Substitutions in a minibinder against a DUF2853 domain-containing protein

The target was a DUF2853 domain-containing protein from a Verrucomicrobiales bacterium.

Target sequence: MSRLDDLMEQYISDLTEMGEPVDKKFLFAVVKACGPAIYRKDSSLVASSDPEELGRVKNNFLIGKLGLKDTEKVDAGLAEVAQKYSKPNKHRVVFYYLLARKFKKRAALMR

Starting binder, the first parent sequence: QKKKEEKEGKKLEELSENMKRYLRLQERYYELEERILKLGDEKMKRPLIREYENFKDKEDPKSLEKFDKFLDSLEKRVDEKEKQ

The two are predicted to dock like this:
Amino acid sequence: MSRLDDLMEQYISDLTEMGEPVDKKFLFAVVKACGPAIYRKDSSLVASSDPEELGRVKNNFLIGKLGLKDTEKVDAGLAEVAQKYSKPNKHRVVFYYLLARKFKKRAALMR
Amino acid sequence: QKKKEEKEGKKLEELSENMKRYLRLQERYYELEERILKLGDEKMKRPLIREYENFKDKEDPKSLEKFDKFLDSLEKRVDEKEKQ
Repeated sequence: MSRLDDLMEQYISDLTEMGEPVDKKFLFAVVKACGPAIYRKDSSLVASSDPEELGRVKNNFLIGKLGLKDTEKVDAGLAEVAQKYSKPNKHRVVFYYLLARKFKKRAALMR
Repeated sequence: QKKKEEKEGKKLEELSENMKRYLRLQERYYELEERILKLGDEKMKRPLIREYENFKDKEDPKSLEKFDKFLDSLEKRVDEKEKQ
């Protein structure tokens, strides 16, 4: 099977374990938004304990892709997702999926 | 009435197929990037990156076909170089 198929199984497994809904069309939209970084060893995971990594997620994804403003609510939501996704290996796709759902930005990625 | 629902169902399926094709091409891009990096061939690397940036975020059939053909052509060059 393709690497994408294997990754999708892992993303769905993580979401299911967390009790999160699995919206496959939206999950694919997040895969698209993350780009080929999902296949690279050094960029397929999120170091959510690293403030510089979280800053890049905020600026490039939340603000740049989702069109959110730089607010305290964005900072709080980012921290909340970082705590909720507690697995040692945090897939960028799952992290971004949870963020986009939290901020109700499904439509922004489905375009 | 039934034609409208059938047409809407086909349109949604068609969008899903374009999305699937986009994602497979994104995966192919990564695979070729890795192969080119192992070869150390900067002359193939630069046009690959440039064409991906032109392709990025475009799911229309014309954009998909253009990038697909580019990757086909580049892969033949990579195949030949790997035999050397």

Every binding outcome here was computed from the interface of a predicted structure, and nothing was measured.

The first variant, M19Y+L23G in binder helix 2, was predicted to bind far worse than the parent sequence. M19 had rested against target A29 and K32, and L23 against target L4, F28, V31 and K32. The variant could not be placed reliably. Glycine probably left this largely nonpolar patch uncovered and loosened the helix, though the bulky tyrosine may also have contributed.

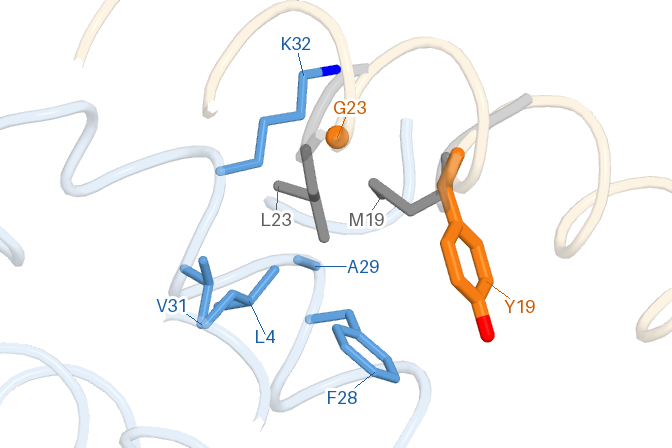
M19Y+L23G overlaid on the parent pose near target L4, F28, A29, V31 and K32, with old side chains gray, new ones orange and target residues blue. Each close-up shows one of several predicted models, with close polar atoms joined by dashes; the text follows the consensus of the predictions, so the two can differ.

At the same positions, M19S+L23R also ranked far worse and yielded no trustworthy complex. Serine offers little of methionine's packing surface, and arginine would have brought a charge to target L4, F28 and V31. Either could explain the result.

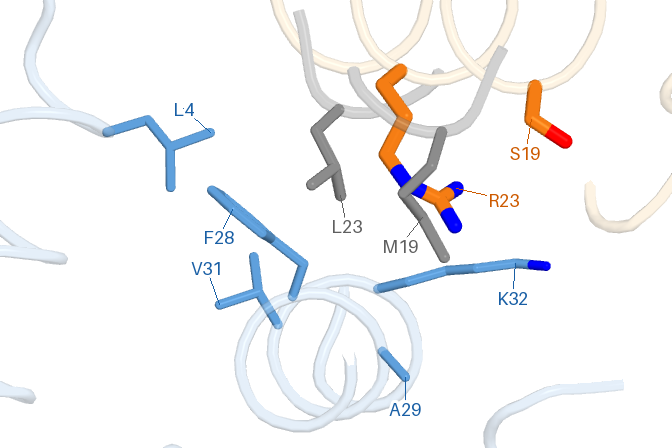
M19S+L23R overlaid on the parent pose near target L4, F28, A29, V31 and K32.

L23M+E27I was predicted to weaken binding greatly. E27, a helical turn beyond L23, had hydrogen-bonded to the backbone of target R3 and leaned on target Y39. An isoleucine side chain cannot make that bond, and methionine keeps leucine's greasiness but not its branched shape. With the binding geometry uncertain, neither could be singled out.

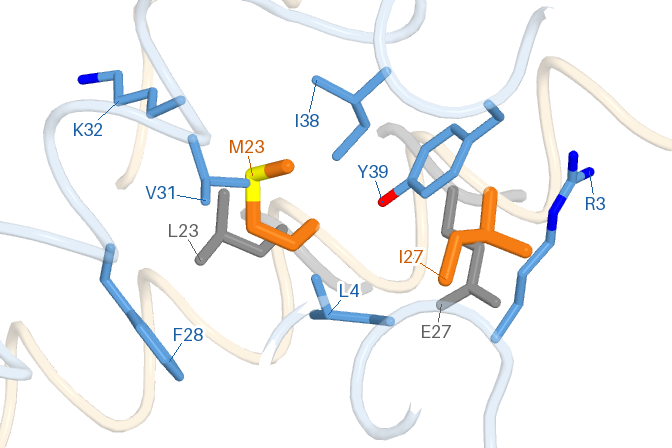
L23M+E27I with target R3, L4, F28, V31, K32 and Y39.

Y30F+E59F ranked far worse. On helix 2, Y30 had hydrogen-bonded to target R3 and the backbone of target Y39, whereas F30 only packed against target R3, Y39 and R40. In a binder loop, F59 still touched target K32 but lacked the salt bridge of E59. A new bridge from binder E34 to target R3 apparently did not compensate for these changes.

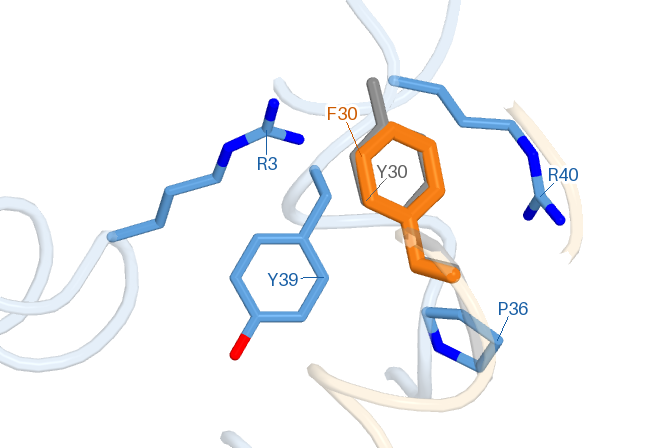
Y30F with target R3, P36, Y39 and R40.

The pair Y22K+E27M was predicted to be very harmful, and no dependable arrangement of the chains emerged. Y22 on helix 2 had lain against target K32, so lysine there may have set like charges side by side. Methionine, meanwhile, removed the carboxylate that had held the backbone of target R3.

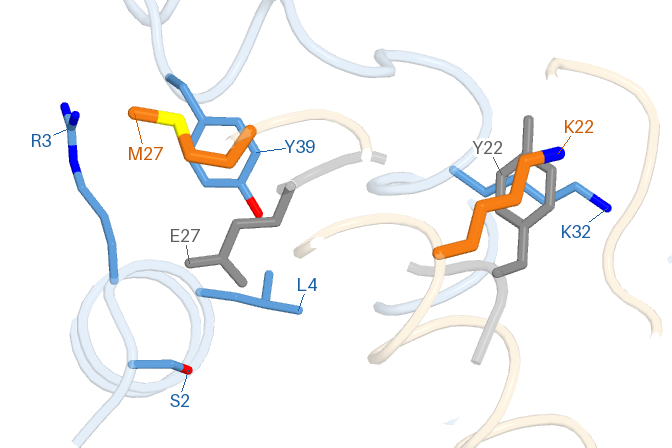
Y22K+E27M with target S2, R3, L4, K32 and Y39.

With E27D+Y52R, the binder was predicted to bind far worse, and its placement was unresolved. Aspartate keeps the charge but is one carbon shorter, perhaps too short to reach the backbone of target R3. On helix 3, arginine replaced a ring that had packed against target P36, and aromatic rings generally suit proline.

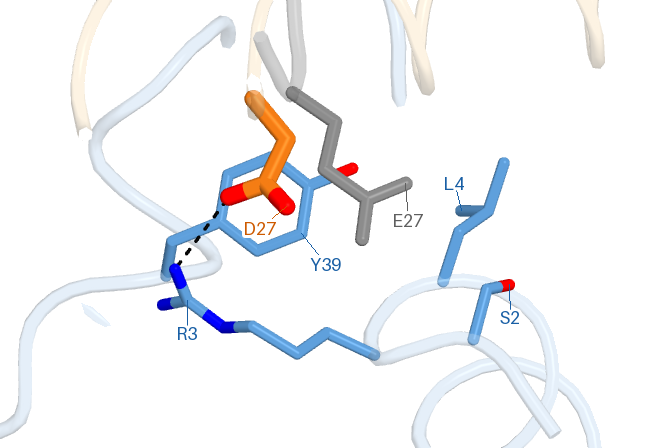
E27D with target S2, R3, L4 and Y39.

L23Y+D57Q ranked far worse. Y23 retained leucine's neighbors and even added a hydrogen bond to the backbone of target F28. However, loop residue 57 lost its salt bridge with target K65, binder M19 left target A29, and binder Y30 lost its hydrogen bond to target R3. The larger ring may have shifted the helix, or the missing charge may have mattered more.

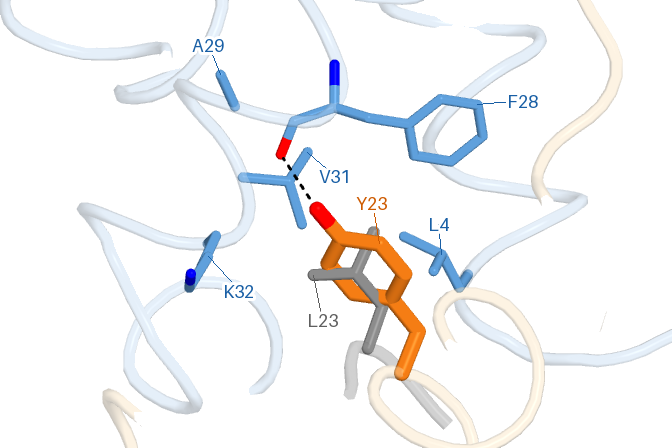
L23Y with target L4, F28, A29, V31 and K32.

Q26E+D57N was predicted to weaken binding. On helix 2, E26 sat against target G35 and P36 as glutamine had, while N57 gave up the bridge to target K65 and only grazed target K32. Binder M19 and K20 gained contact with target F28, but binder L23 left target L4 and binder Y30 lost its bond to target R3.

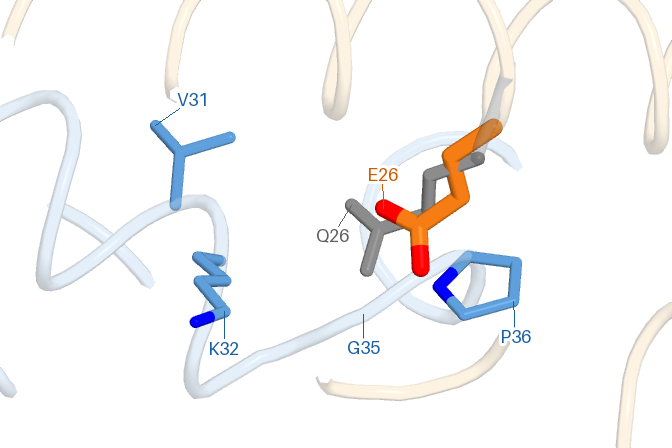
Q26E with target V31, K32, G35 and P36.

L12Q+Q26E likewise ranked worse. Binder loop residue L12 had only brushed target K25, and Q12 made no lasting contact. E26 again met target G35 and P36, neither of which can balance a charge. Its presence in both variants suggests that the carboxylate was costly, although it was never tested alone.

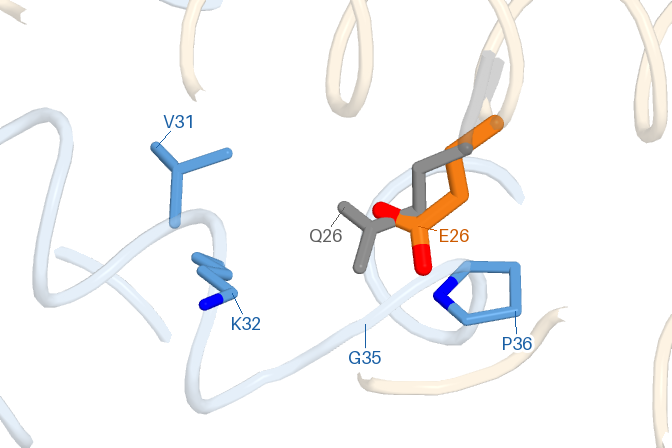
Q26E beside target V31, K32, G35 and P36.

Y22W+E27H was predicted to bind far worse, with no convincing docked structure. Tryptophan may have been too large beside target K32, and histidine probably could not reproduce glutamate's hydrogen bond to the backbone of target R3.

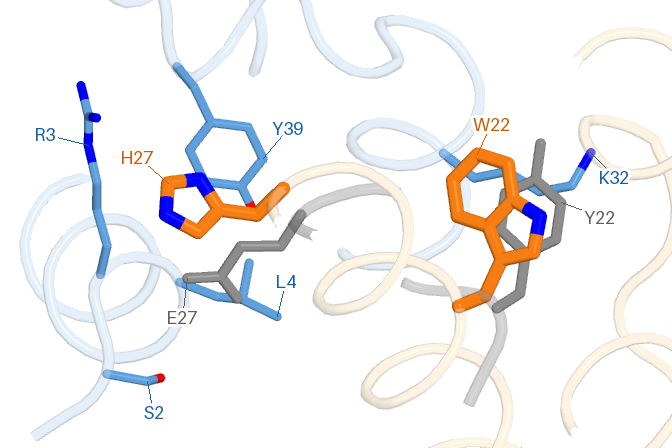
Y22W+E27H with target S2, R3, L4, K32 and Y39.

The substitutions E27K+Y29E were predicted to be very harmful and left the binder's position uncertain. Lysine would have put a positive charge near target R3. Glutamate at position 29 on helix 2 removed a ring that had covered target P36, so both repulsion and lost packing were plausible.

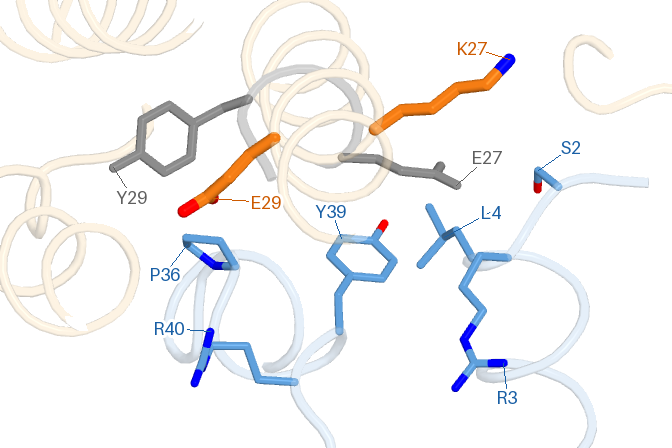
E27K+Y29E with target R3, L4, P36, Y39 and R40.

R24E+Q26F ranked far worse, and its contacts could not be assigned reliably. R24 on helix 2 had formed a hydrogen bond with target S2 and a salt bridge with target D5, which glutamate would tend to repel. Phenylalanine may have crowded target G35 and P36.

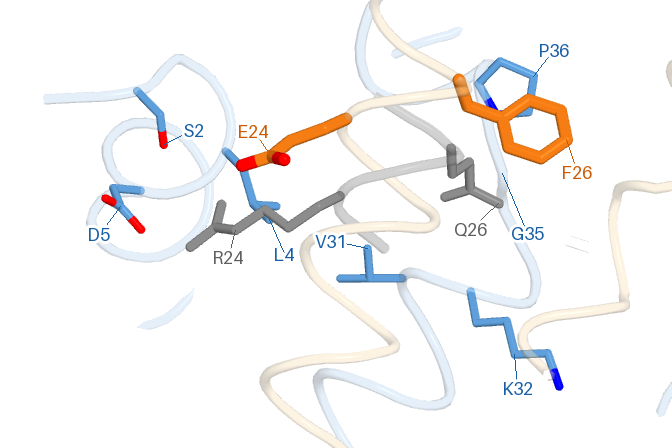
R24E+Q26F with target S2, D5, V31, K32, G35 and P36.

Y30A+E59V was predicted to strengthen binding and became the parent sequence. A30 gave up tyrosine's hydrogen bonds and touched only target Y39, while V59 met target K32 without a salt bridge. Binder D57 now bridged to target K32 and binder E34 to target R3, although packing on target A29 and L4 was lost. Y30F+E59F had removed the same polar groups and also gained the E34 bridge, so size was the likelier distinction. Smaller side chains may have let the binder settle more comfortably, but which position mattered remained unknown.

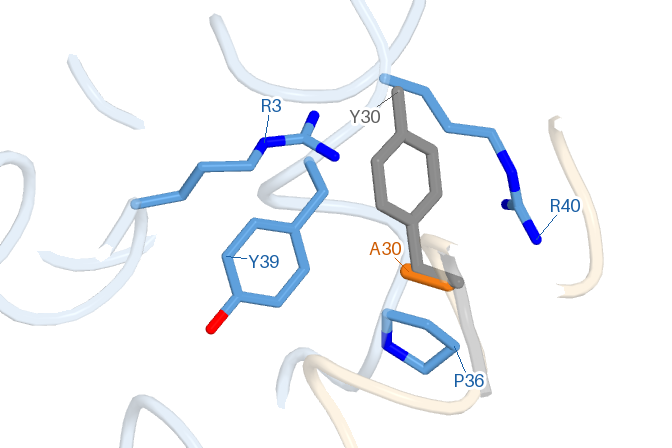
Y30A with target R3, P36, Y39 and R40.

Added to that parent sequence, R24W+E31D ranked better, and both substitutions were carried forward. On helix 2, E31 had lacked a steady partner, whereas the shorter D31 formed a salt bridge with target R3. R24 no longer had a stable target contact by this stage, and W24 made none. Binder L23 regained target L4, binder E27 packed against target R3, and binder Q26 moved its hydrogen bond from the backbone of target K32 to that of target V31. The new bridge is the most visible explanation, though an indirect effect of tryptophan cannot be excluded.

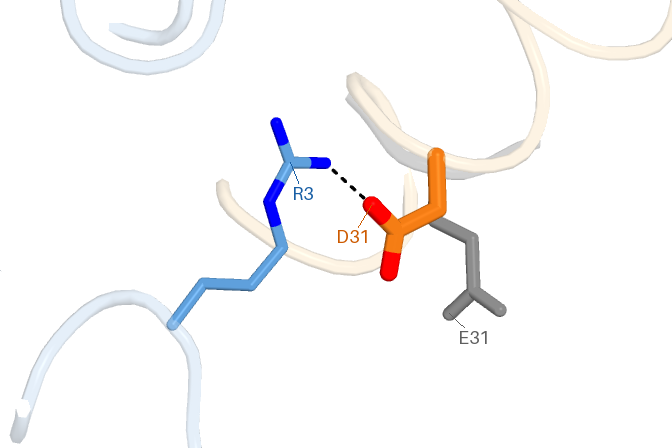
E31D with target R3.

L23E+D31N was predicted to bind far worse than this new parent sequence and had no well-defined binding mode. Glutamate would have pressed a charge against target L4 and F28, while neutral asparagine could not keep the salt bridge to target R3.

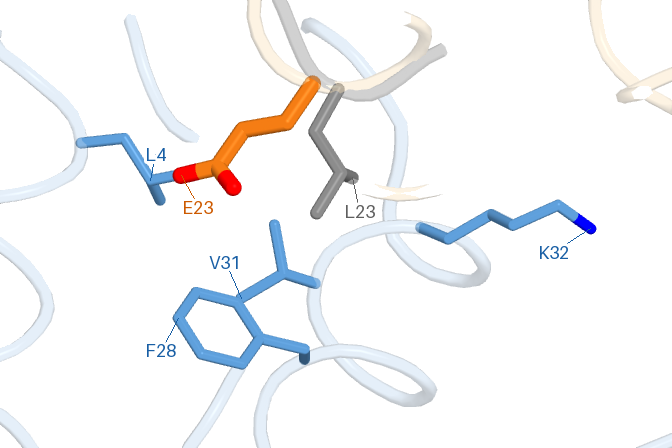
L23E overlaid on the parent pose near target L4, F28, V31 and K32.

Q26Y+E34R ranked far worse, leaving no credible model of the contacts. Tyrosine probably could not fit against target G35 and P36 while keeping glutamine's bond to the backbone of target V31. E34 on helix 2 had only skimmed target R3, but an arginine there may have repelled it.

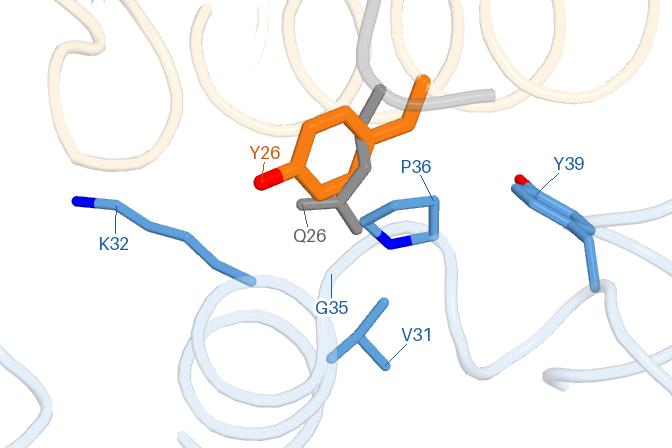
Q26Y with target V31, K32, G35, P36 and Y39.

L23A+E33M was predicted to weaken binding sharply, and the docking was again uncertain. Alanine was probably too small to span target L4, F28 and K32. Further along helix 2, methionine could not replace the salt bridge from E33 to target R40.

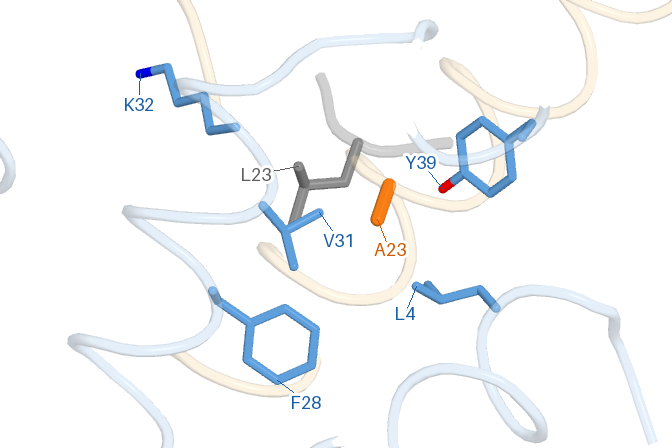
L23A with target L4, F28, V31, K32 and Y39.

E27L+A30V was predicted to be harmful. L27 still lay against target R3 and Y39 but lost the backbone hydrogen bond, and V30 reached target P36 as well as Y39. Packing was gained on target A29 and K32, yet binder L23 left target L4 and binder Q26 lost its bond to target V31. The added nonpolar contact seemingly did not repay those losses.

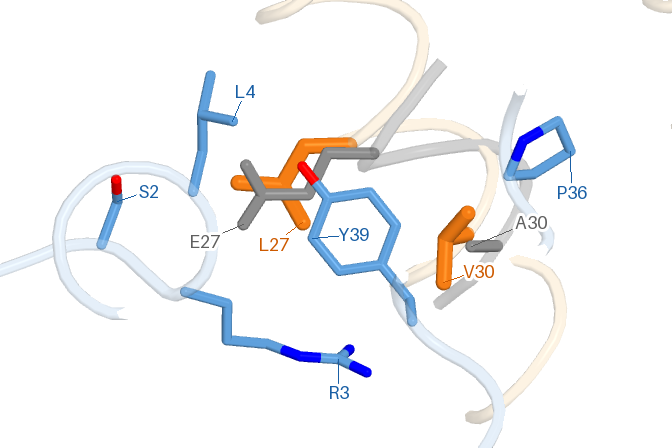
E27L+A30V with target S2, R3, L4, P36 and Y39.

The best design overall carried R24W+Y30A+E31D+E59V. It was predicted to bind far better than the starting binder, with a confidently modelled interface.

Final sequence: QKKKEEKEGKKLEELSENMKRYLWLQERYADLEERILKLGDEKMKRPLIREYENFKDKVDPKSLEKFDKFLDSLEKRVDEKEKQ

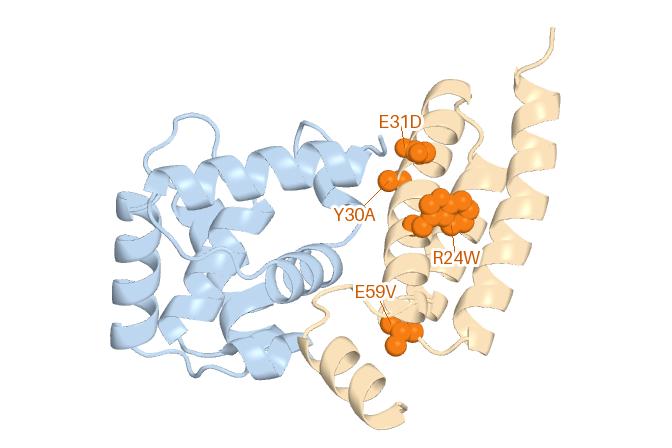
The whole final complex, with the target pale blue, the binder pale orange and the side chains of R24W+Y30A+E31D+E59V as orange spheres.

Against this target, the predictions favor an interface carried mainly by binder helix 2, although paired substitutions make each positional preference an inference. They favor leucine at 23 against target L4, F28 and K32, with binder M19 and Y22 also on target K32. Neutral glutamine at 26 suits target G35 and P36 and the backbone of target V31, and binder tyrosines 29 and 52 cover target P36. Acidic side chains complete the interface: binder E27 for the backbone of target R3, D31 for its charge, E33 for target R40, and loop D57 for target K32 and K65. Alanine at 30 with valine at 59 is favored over the original residues or a pair of phenylalanines.

The predictions argue against replacing binder L23 or E27, even conservatively, since every variant that did so ranked lower. They also disfavor an acidic or aromatic residue at binder position 26, charges in place of the binder's interface tyrosines, and neutralizing binder D31, E33 or D57.